Nanobody design against a bacterial thioredoxin-like fold domain-containing protein

Target sequence: MPRNPQFEGSVHAPEFPRDSVWLNTAKPISIRELEGKIVLLDFWTYCCINCLHVLPELKTLERKYREELVVLGVHSGKFTTEKETASIASAIDRYEIEHPVINDHDFQVWQSCGIRAWPSFTLNNPMGRIVGTHSGEGI

Starting nanobody (VHH, 117 residues): QVQLQESGGGLVQAGGSLRLSCAASGSTIGDGYAGWYRQAPGKQRELVAVIYGDKPYYADSVKGRFTISRDNAKNTVYLQMDSLRPEDTAVYYCNAYDSDYPTKKYWGQGTQVTVSS

Here is the predicted structure of the unmutated complex.
Amino acid sequence: MPRNPQFEGSVHAPEFPRDSVWLNTAKPISIRELEGKIVLLDFWTYCCINCLHVLPELKTLERKYREELVVLGVHSGKFTTEKETASIASAIDRYEIEHPVINDHDFQVWQSCGIRAWPSFTLNNPMGRIVGTHSGEGI
Amino acid sequence: QVQLQESGGGLVQAGGSLRLSCAASGSTIGDGYAGWYRQAPGKQRELVAVIYGDKPYYADSVKGRFTISRDNAKNTVYLQMDSLRPEDTAVYYCNAYDSDYPTKKYWGQGTQVTVSS
């Protein structure tokens, strides 16, 4: 798999936008607070069938690596209705997503991570540094 | 760990109002994500409203009629339901997150709302 040249040499993952809306969590999640964990960002939108096919694989990983891995959903909505927090909450319930999800309606996280397609994933090591990006279905 | 209990359901005539409460005990639910969902017989559970911090978000079917709010001092989330219709008949469930276990979702056991024509 070719590496994303944008992240070669990256030192630290950027923090999430300060005033973002989060779903499935009691508080906003910060990258700094996740140091010590492997962090997988899942860039998705609920109308994307390939994004939905990834969800069972994410659940398997979350269960297998419960102590080491944190999965965060980044919902970067493709269509106007998909940007609405209530619509995202409805999809989260329908697909039984248990990990936190940020509403990336203005694509700030998407752009900061150099994402270009759904689904995409970024992986941070325990020091908070981006070590990989992958686009498409599959682990 | 937090425990959630819904109350305030009952039988009401169309056009009437009810206020549902989702009281949390055992821990606090803070300013995080909390929501109300409903399930009518034979249907899938559907979103009614969610709140994050002090910002509410509503399903289209209830906009303008329902108001979600929270009172952190009482550790409680509310759903004010006005202009009720028979199609609002359902069991209403709340969910919320525990401040001490911030990524684990908790559900109440539900409260029945029945709207007669």
């Amino acid at each position: 798999m070719p590496r994303n040249p944008q992240f070669e040499g990256s030192v630290h993952a950027p923090e999430f936008p300060r005033d973002s809306v989060w779903l499935n969590t009691a508080k906003p999640i910060s990258i700094r607070e996740l140091e010590g964990k492997i962090v997988l960002l899942d860039f998705w939108t609920y109308c994307c069938i390939n994004c939905l096919h990834v969800l069972p694989e994410l659940k398997t990983l979350e269960r297998k690596y419960r102590e080491e891995l944190v999965v965060l959903g980044v919902h970067s909505g493709k269509f106007t209705t998909e940007k609405e927090t209530a619509s995202i909450a409805s999809a989260i319930d329908r697909y039984e997503i248990e990990h936190p999800v940020i509403n990336d309606h203005d694509f700030q996280v998407w752009q900061s991570c150099g994402i270009r397609a759904w689904p995409s994933f970024t992986l941070n090591n325990p020091m908070g540094r981006i070590v990989g990006t992958h686009s498409g279905e599959g682990i | 760990q937090v425990q959630l209990q819904e109350s305030g359901g009952g039988l009401v005539q169309a056009g009437g109002s009810l206020r549902l409460s989702c009281a949390a005990s055992g821990s606090t639910i803070g300013d995080g994500y909390a929501g109300w969902y409903r399930q009518a017989p034979g249907k899938q559970r559907e979103l009614v409203a969610v709140i994050y911090g002090d910002k509410p978000y509503y399903a289209d079917s209830v906009k303008g009629r329902f108001t979600i709010s929270r009172d952190n001092a009482k550790n409680t989330v509310y759903l004010q339901m006005d202009s009720l219709r028979p199609e609002d008949t359902a069991v209403y469930y709340c969910n919320a997150y525990d401040s001490d276990y911030p990524t684990k979702k908790y559900w109440g056991q539900g409260t029945q709302v029945t709207v007669s024509s």

The site has two main parts. A target loop around V21–K27 meets all three CDRs, and a largely helical target stretch from T85 to D93 meets CDR2 and the framework. Residues are numbered sequentially along each chain, without an antibody numbering scheme. All structures and binding effects here are computed, and none is measured. Each mutant is built on and compared with the current lead, which at first is the starting nanobody.

1. Y57E replaces a CDR2 tyrosine that rests against target V21, T85 and A86. Relative to the current lead, predicted affinity is greatly lowered. The mutant cannot be placed on the target with confidence, so its contacts are unknown. The tyrosine spans loop and helix, and a charged glutamate is probably a poor substitute on this mostly nonpolar patch. The replacement is dropped.

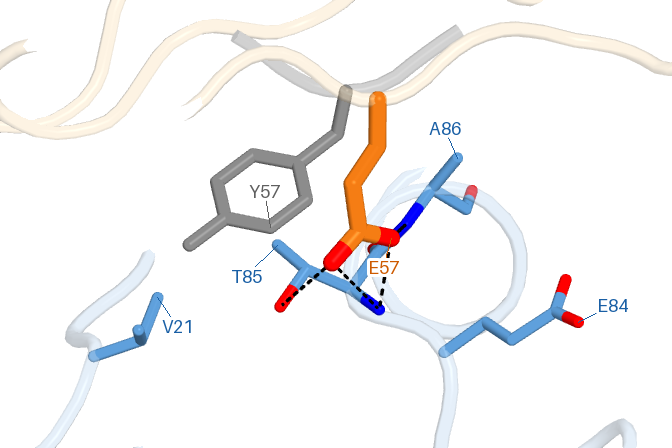
Y57E beside target V21, E84, T85 and A86, with the old side chain in gray, the new one in orange and target residues in blue. Only one of the repeated predictions is pictured each time, with dashes for its possible hydrogen bonds; only those that persist from model to model count as bonds in the text.

2. Y57H/Y97Q changes the same tyrosine along with Y97 in CDR3, which lies along target N24, T25 and A26 and hydrogen bonds to N24. What the pair does, basically, is cut predicted binding sharply. No reliable bound arrangement emerges. Losing both large aromatic faces may remove too much packing, but the effects of the two replacements cannot be separated. Neither is kept.

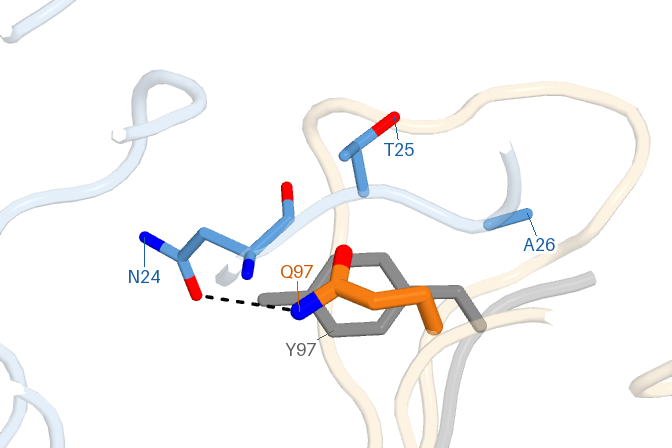
Y97Q beside target N24, T25 and A26.

3. Y52V/K105H alters a CDR2 tyrosine that sits against target V21 and W22, and a CDR3 lysine that hydrogen bonds to target N24. Adding the pair to the binder is expected to make binding weaker. V52 keeps the contact with target V21 but loses W22, while H105 loses the hydrogen bond and only grazes target E98. Binder D60 is no longer close to the like-charged target E84, but any relief is evidently insufficient. Either shorter side chain could explain the decline, and the current lead stands.

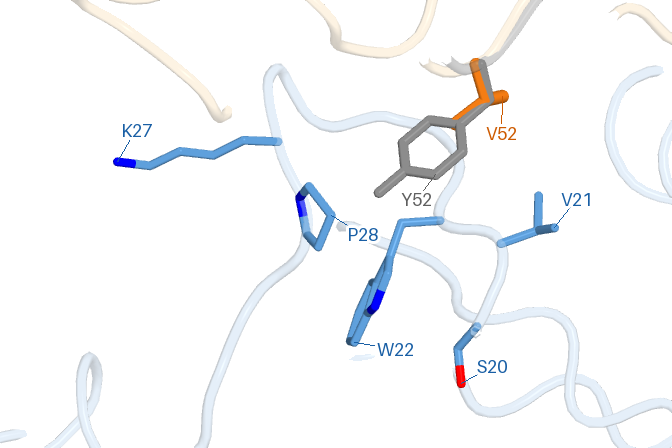
Y52V beside target S20, V21, W22, K27 and P28.

4. V50I/Y97H changes a CDR2 valine that touches target A89, and the tyrosine that covers target N24–A26 and hydrogen bonds to N24. Here the computed call is that binding is up. I50 reaches target T85 as well as A89. H97 covers the same loop residues as the tyrosine, though without its hydrogen bond. These contacts alone do not show which replacement helps. The mutant becomes the current lead.

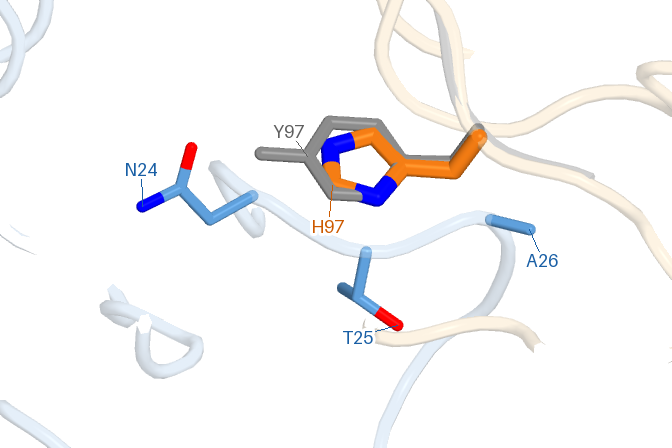
Y97H beside target N24, T25 and A26.

5. I50V restores valine in place of the isoleucine that contacts target T85 and A89. Predicted affinity for this mutant goes up. V50 keeps only the A89 contact, so the extra reach of isoleucine seems to bring no benefit, perhaps because space against the helix is tight. This becomes the current lead. It differs from the start only by Y97H, which isolates the histidine as the source of the gain in mutant 4.

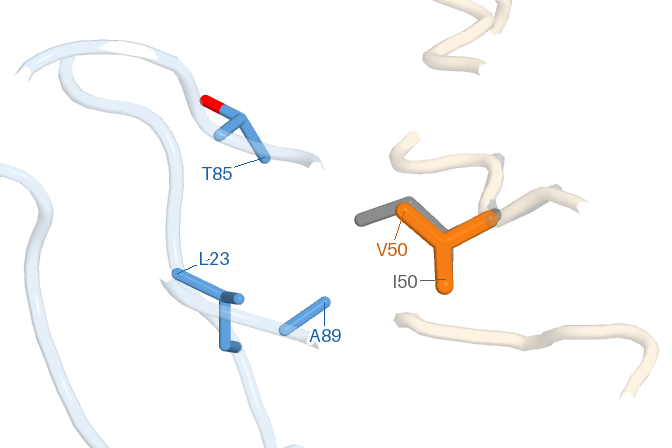
I50V beside target L23, T85 and A89.

6. Y33W enlarges a CDR1 residue that lies against target L23 and N24 and forms a backbone-to-backbone hydrogen bond with target T25. The modelled effect on the binder's hold is a much looser grip. W33 keeps those interactions and adds target T85 and A89, but binder L47 loses its contact with target A86. The bulky indole may wedge against the helix and disturb the neighbouring framework packing, so touching more of the target need not mean a better fit. Y33 stays.

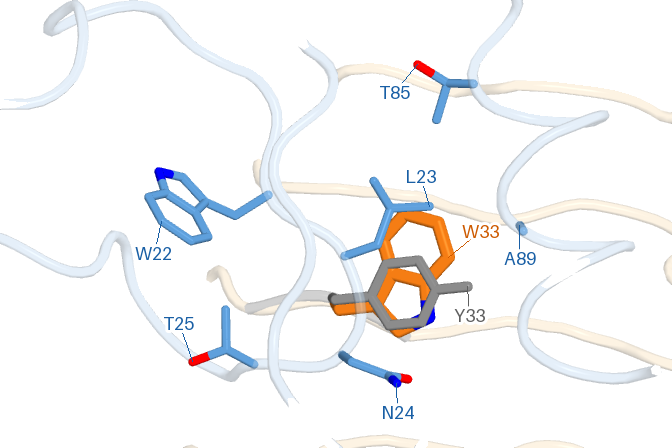
Y33W beside target W22, L23, N24, T25, T85 and A89.

7. Y57N/P102T replaces the tyrosine over target V21, T85 and A86, and a CDR3 proline that nestles against target A26 and K27 while its backbone hydrogen bonds to T25 and A26. Against the current lead, predicted affinity is far lower. N57 only brushes target V21, and T102 has just faint contact with target N24–A26. Binder Y33 also loses its packing with target N24, as does binder V50 with target A89. The spread of losses suggests that the whole binder sits less snugly, though neither replacement can be singled out. Both are dropped.

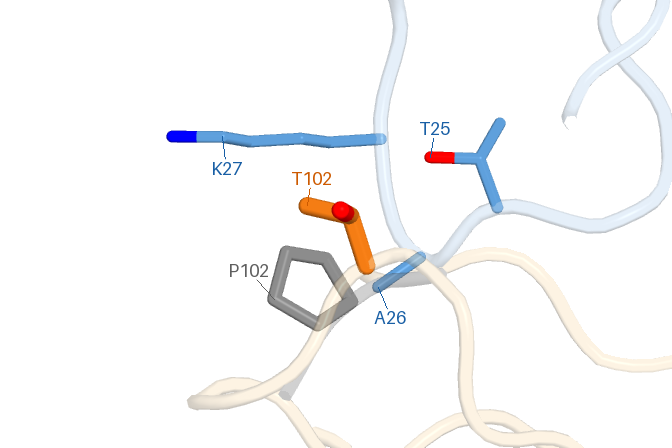
P102T beside target T25, A26 and K27.

8. Y58L changes a CDR2 tyrosine that only skims target A86. In essence, it leaves predicted binding about as it was. L58 makes the same marginal contact, which suggests that the aromatic ring adds little at this edge of the interface. The current lead keeps Y58.

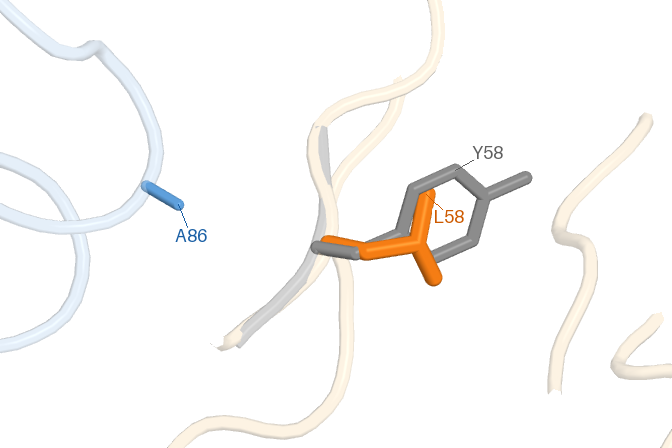
Y58L beside target A86.

9. Y52W/P56G makes two replacements in CDR2, at the tyrosine against target V21 and W22 and at a proline with no persistent target contact. Adding them should, by prediction, make binding tighter. W52 retains both contacts, extends to target T25, K27 and P28, and hydrogen bonds to the backbone of target S20. Binder P102 meanwhile loses its backbone hydrogen bond to target T25. The indole, with its broad face and NH donor, is the likelier cause of the gain, although glycine could help by letting CDR2 adjust. Both replacements enter the current lead.

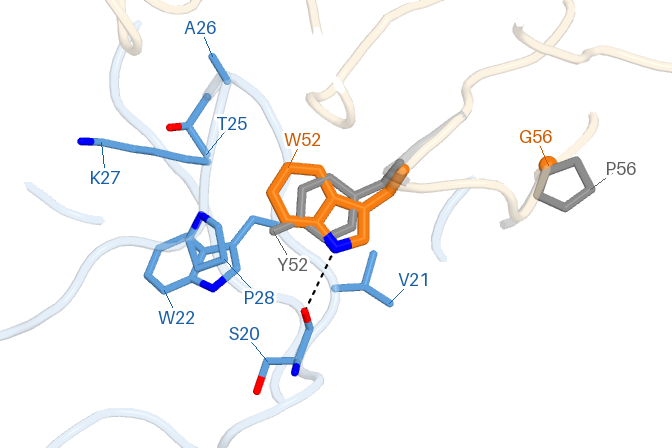
Y52W/P56G with target S20, V21, W22 and T25–P28.

10. D31Y/S99T changes a CDR1 aspartate and a CDR3 serine, each in only glancing contact with target A26. The computed call for this pair is that binding is roughly flat. Y31 and T99 remain just as peripheral, and binder P102 loses its packing against target A26. Neither larger side chain appears to find useful new surface, and the pair is not carried forward.

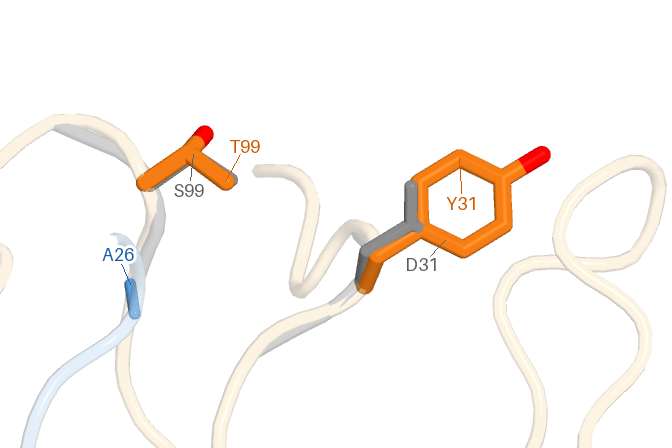
D31Y/S99T beside target A26.

11. Y58M/P102A replaces the tyrosine at the fringe of target A86, and the proline that contacts target A26 and K27 and shares a backbone hydrogen bond with A26. Predicted affinity for the mutant goes down steeply. Both new residues keep the old contacts, but binder W52 loses its hydrogen bond to target S20 and binder Y57 loses its packing with target V21. Since position 58 tolerates leucine, suspicion falls on the loss of proline, whose ring may hold CDR3 in shape. Methionine is not tested alone, however, and neither replacement is kept.

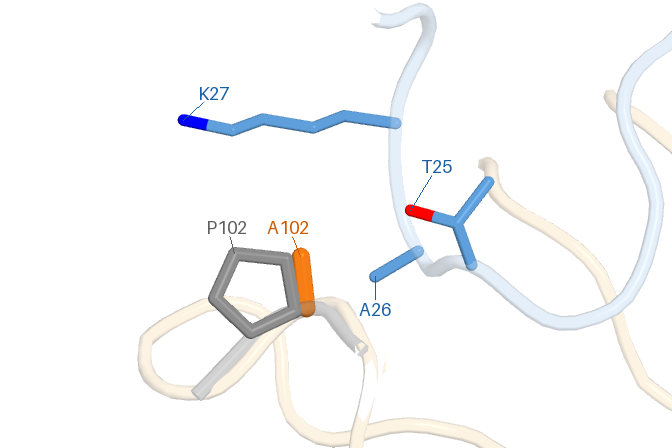
P102A beside target T25, A26 and K27.

12. K105L removes the CDR3 amine that hydrogen bonds to target N24. The predicted effect is a far looser hold on the target. L105 hardly reaches N24. Hydrogen bonds appear elsewhere, from binder G32 to target A26 and from binder H97 and P102 to target T25, but they do not compensate. The long, polar reach of lysine probably matters here, which also fits the decline in the mutant carrying K105H. K105 stays.

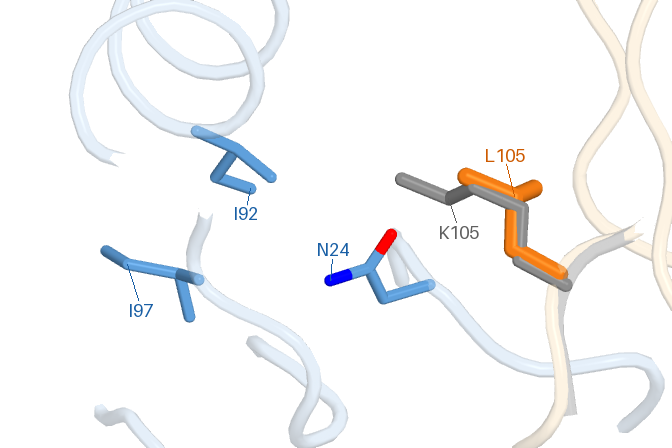
K105L beside target N24, I92 and I97.

13. S99F puts a large ring in place of the CDR3 serine that lightly touches target A26. Adding it is expected to make binding little different. F99 settles against target K27, but a contact with a flexible lysine at the rim may be worth little. The current lead is unchanged.

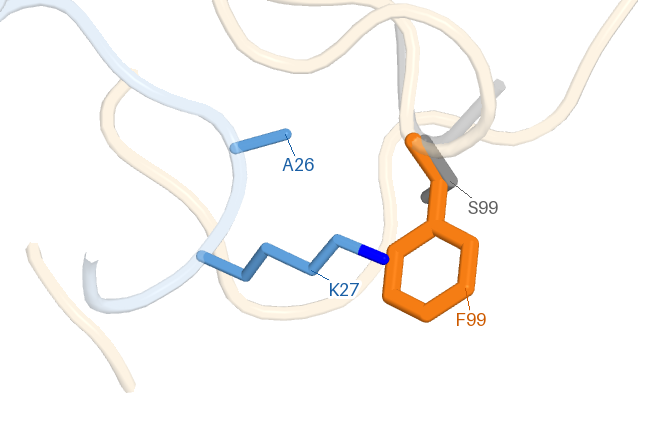
S99F beside target A26 and K27.

14. H97F replaces the histidine that lies along target N24–A26 and, in the current lead, hydrogen bonds to the backbone of N24. The call from modelling is that binding is about level. F97 covers the same residues without that bond, and binder P102 regains its backbone hydrogen bond to target T25. A flat ring of modest size seems to matter more than the bond. The original tyrosine may fit less well because of its added hydroxyl, though that comparison comes from an earlier background. H97 is retained.

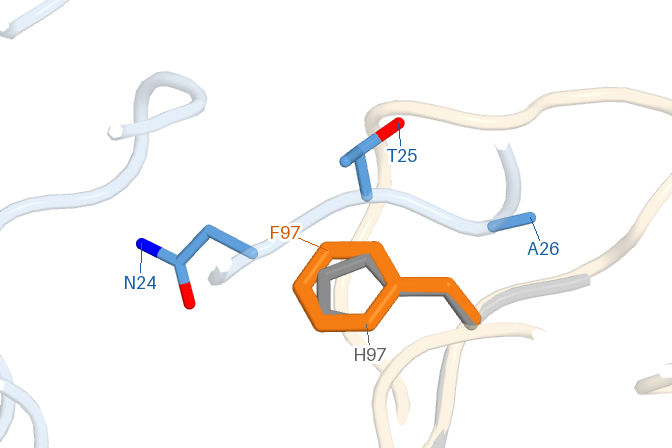
H97F beside target N24, T25 and A26.

15. G32N adds a side chain to a CDR1 glycine that, in the current lead, makes only slight contact with target T25 and A26. This replacement is predicted to make binding much weaker. N32 gains a hydrogen bond to the backbone of target A26, but those from binder Y33 to target T25 and from binder H97 to target N24 are lost. Glycine's small size or backbone freedom probably lets its neighbours line up with the target loop. The replacement is dropped.

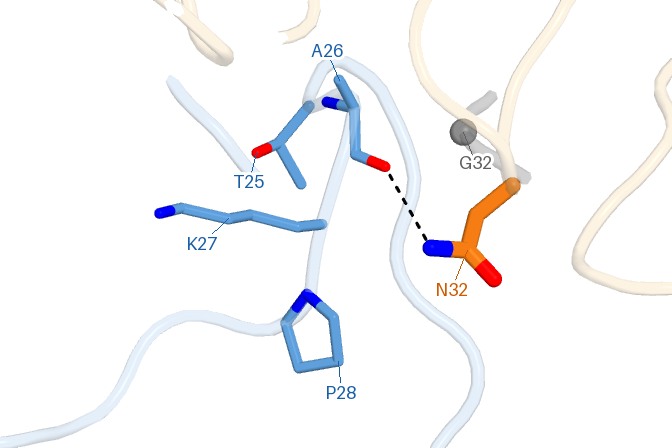
G32N beside target T25, A26, K27 and P28.

The best design overall is mutant 9, which carries Y52W/P56G/Y97H relative to the start. Its predicted binding is far better than that of the starting nanobody, and its interface is modelled with confidence.

Final sequence: QVQLQESGGGLVQAGGSLRLSCAASGSTIGDGYAGWYRQAPGKQRELVAVIWGDKGYYADSVKGRFTISRDNAKNTVYLQMDSLRPEDTAVYYCNAHDSDYPTKKYWGQGTQVTVSS

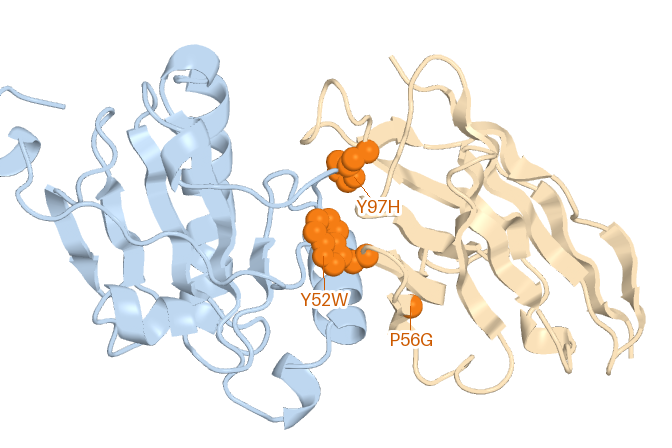
The whole final complex, with the target in pale blue, the binder in pale orange and the Y52W/P56G/Y97H replacements as orange spheres.

Along the target loop, the predictions favor rings sized to their positions and an undisturbed set of hydrogen bonds. Binder W52, tested only alongside G56, spreads across the loop and bonds to target S20. Binder position 97 suits histidine or phenylalanine over target N24–A26, while position 33 prefers tyrosine to tryptophan. Binder K105 supplies a long hydrogen bond donor for target N24, and G32 is best left as glycine. Binder P102 also looks worth keeping, though it is only ever replaced as part of a pair.

Toward the helix, the predictions favor a compact valine at binder position 50 and a tyrosine at 57 to bridge target V21, T85 and A86. Several other contacts persist but are untested: binder L47 lies against target A86, A89 and S90, binder Y37 and R45 meet target D93 through packing and a salt bridge respectively, and binder T103 rests on target P100. The replacements tried at binder positions 31, 58 and 99 bring no predicted gain. The changes to avoid are extra bulk at binder positions 32, 33 and 50, smaller polar or acidic residues at 57, and shorter side chains at 105.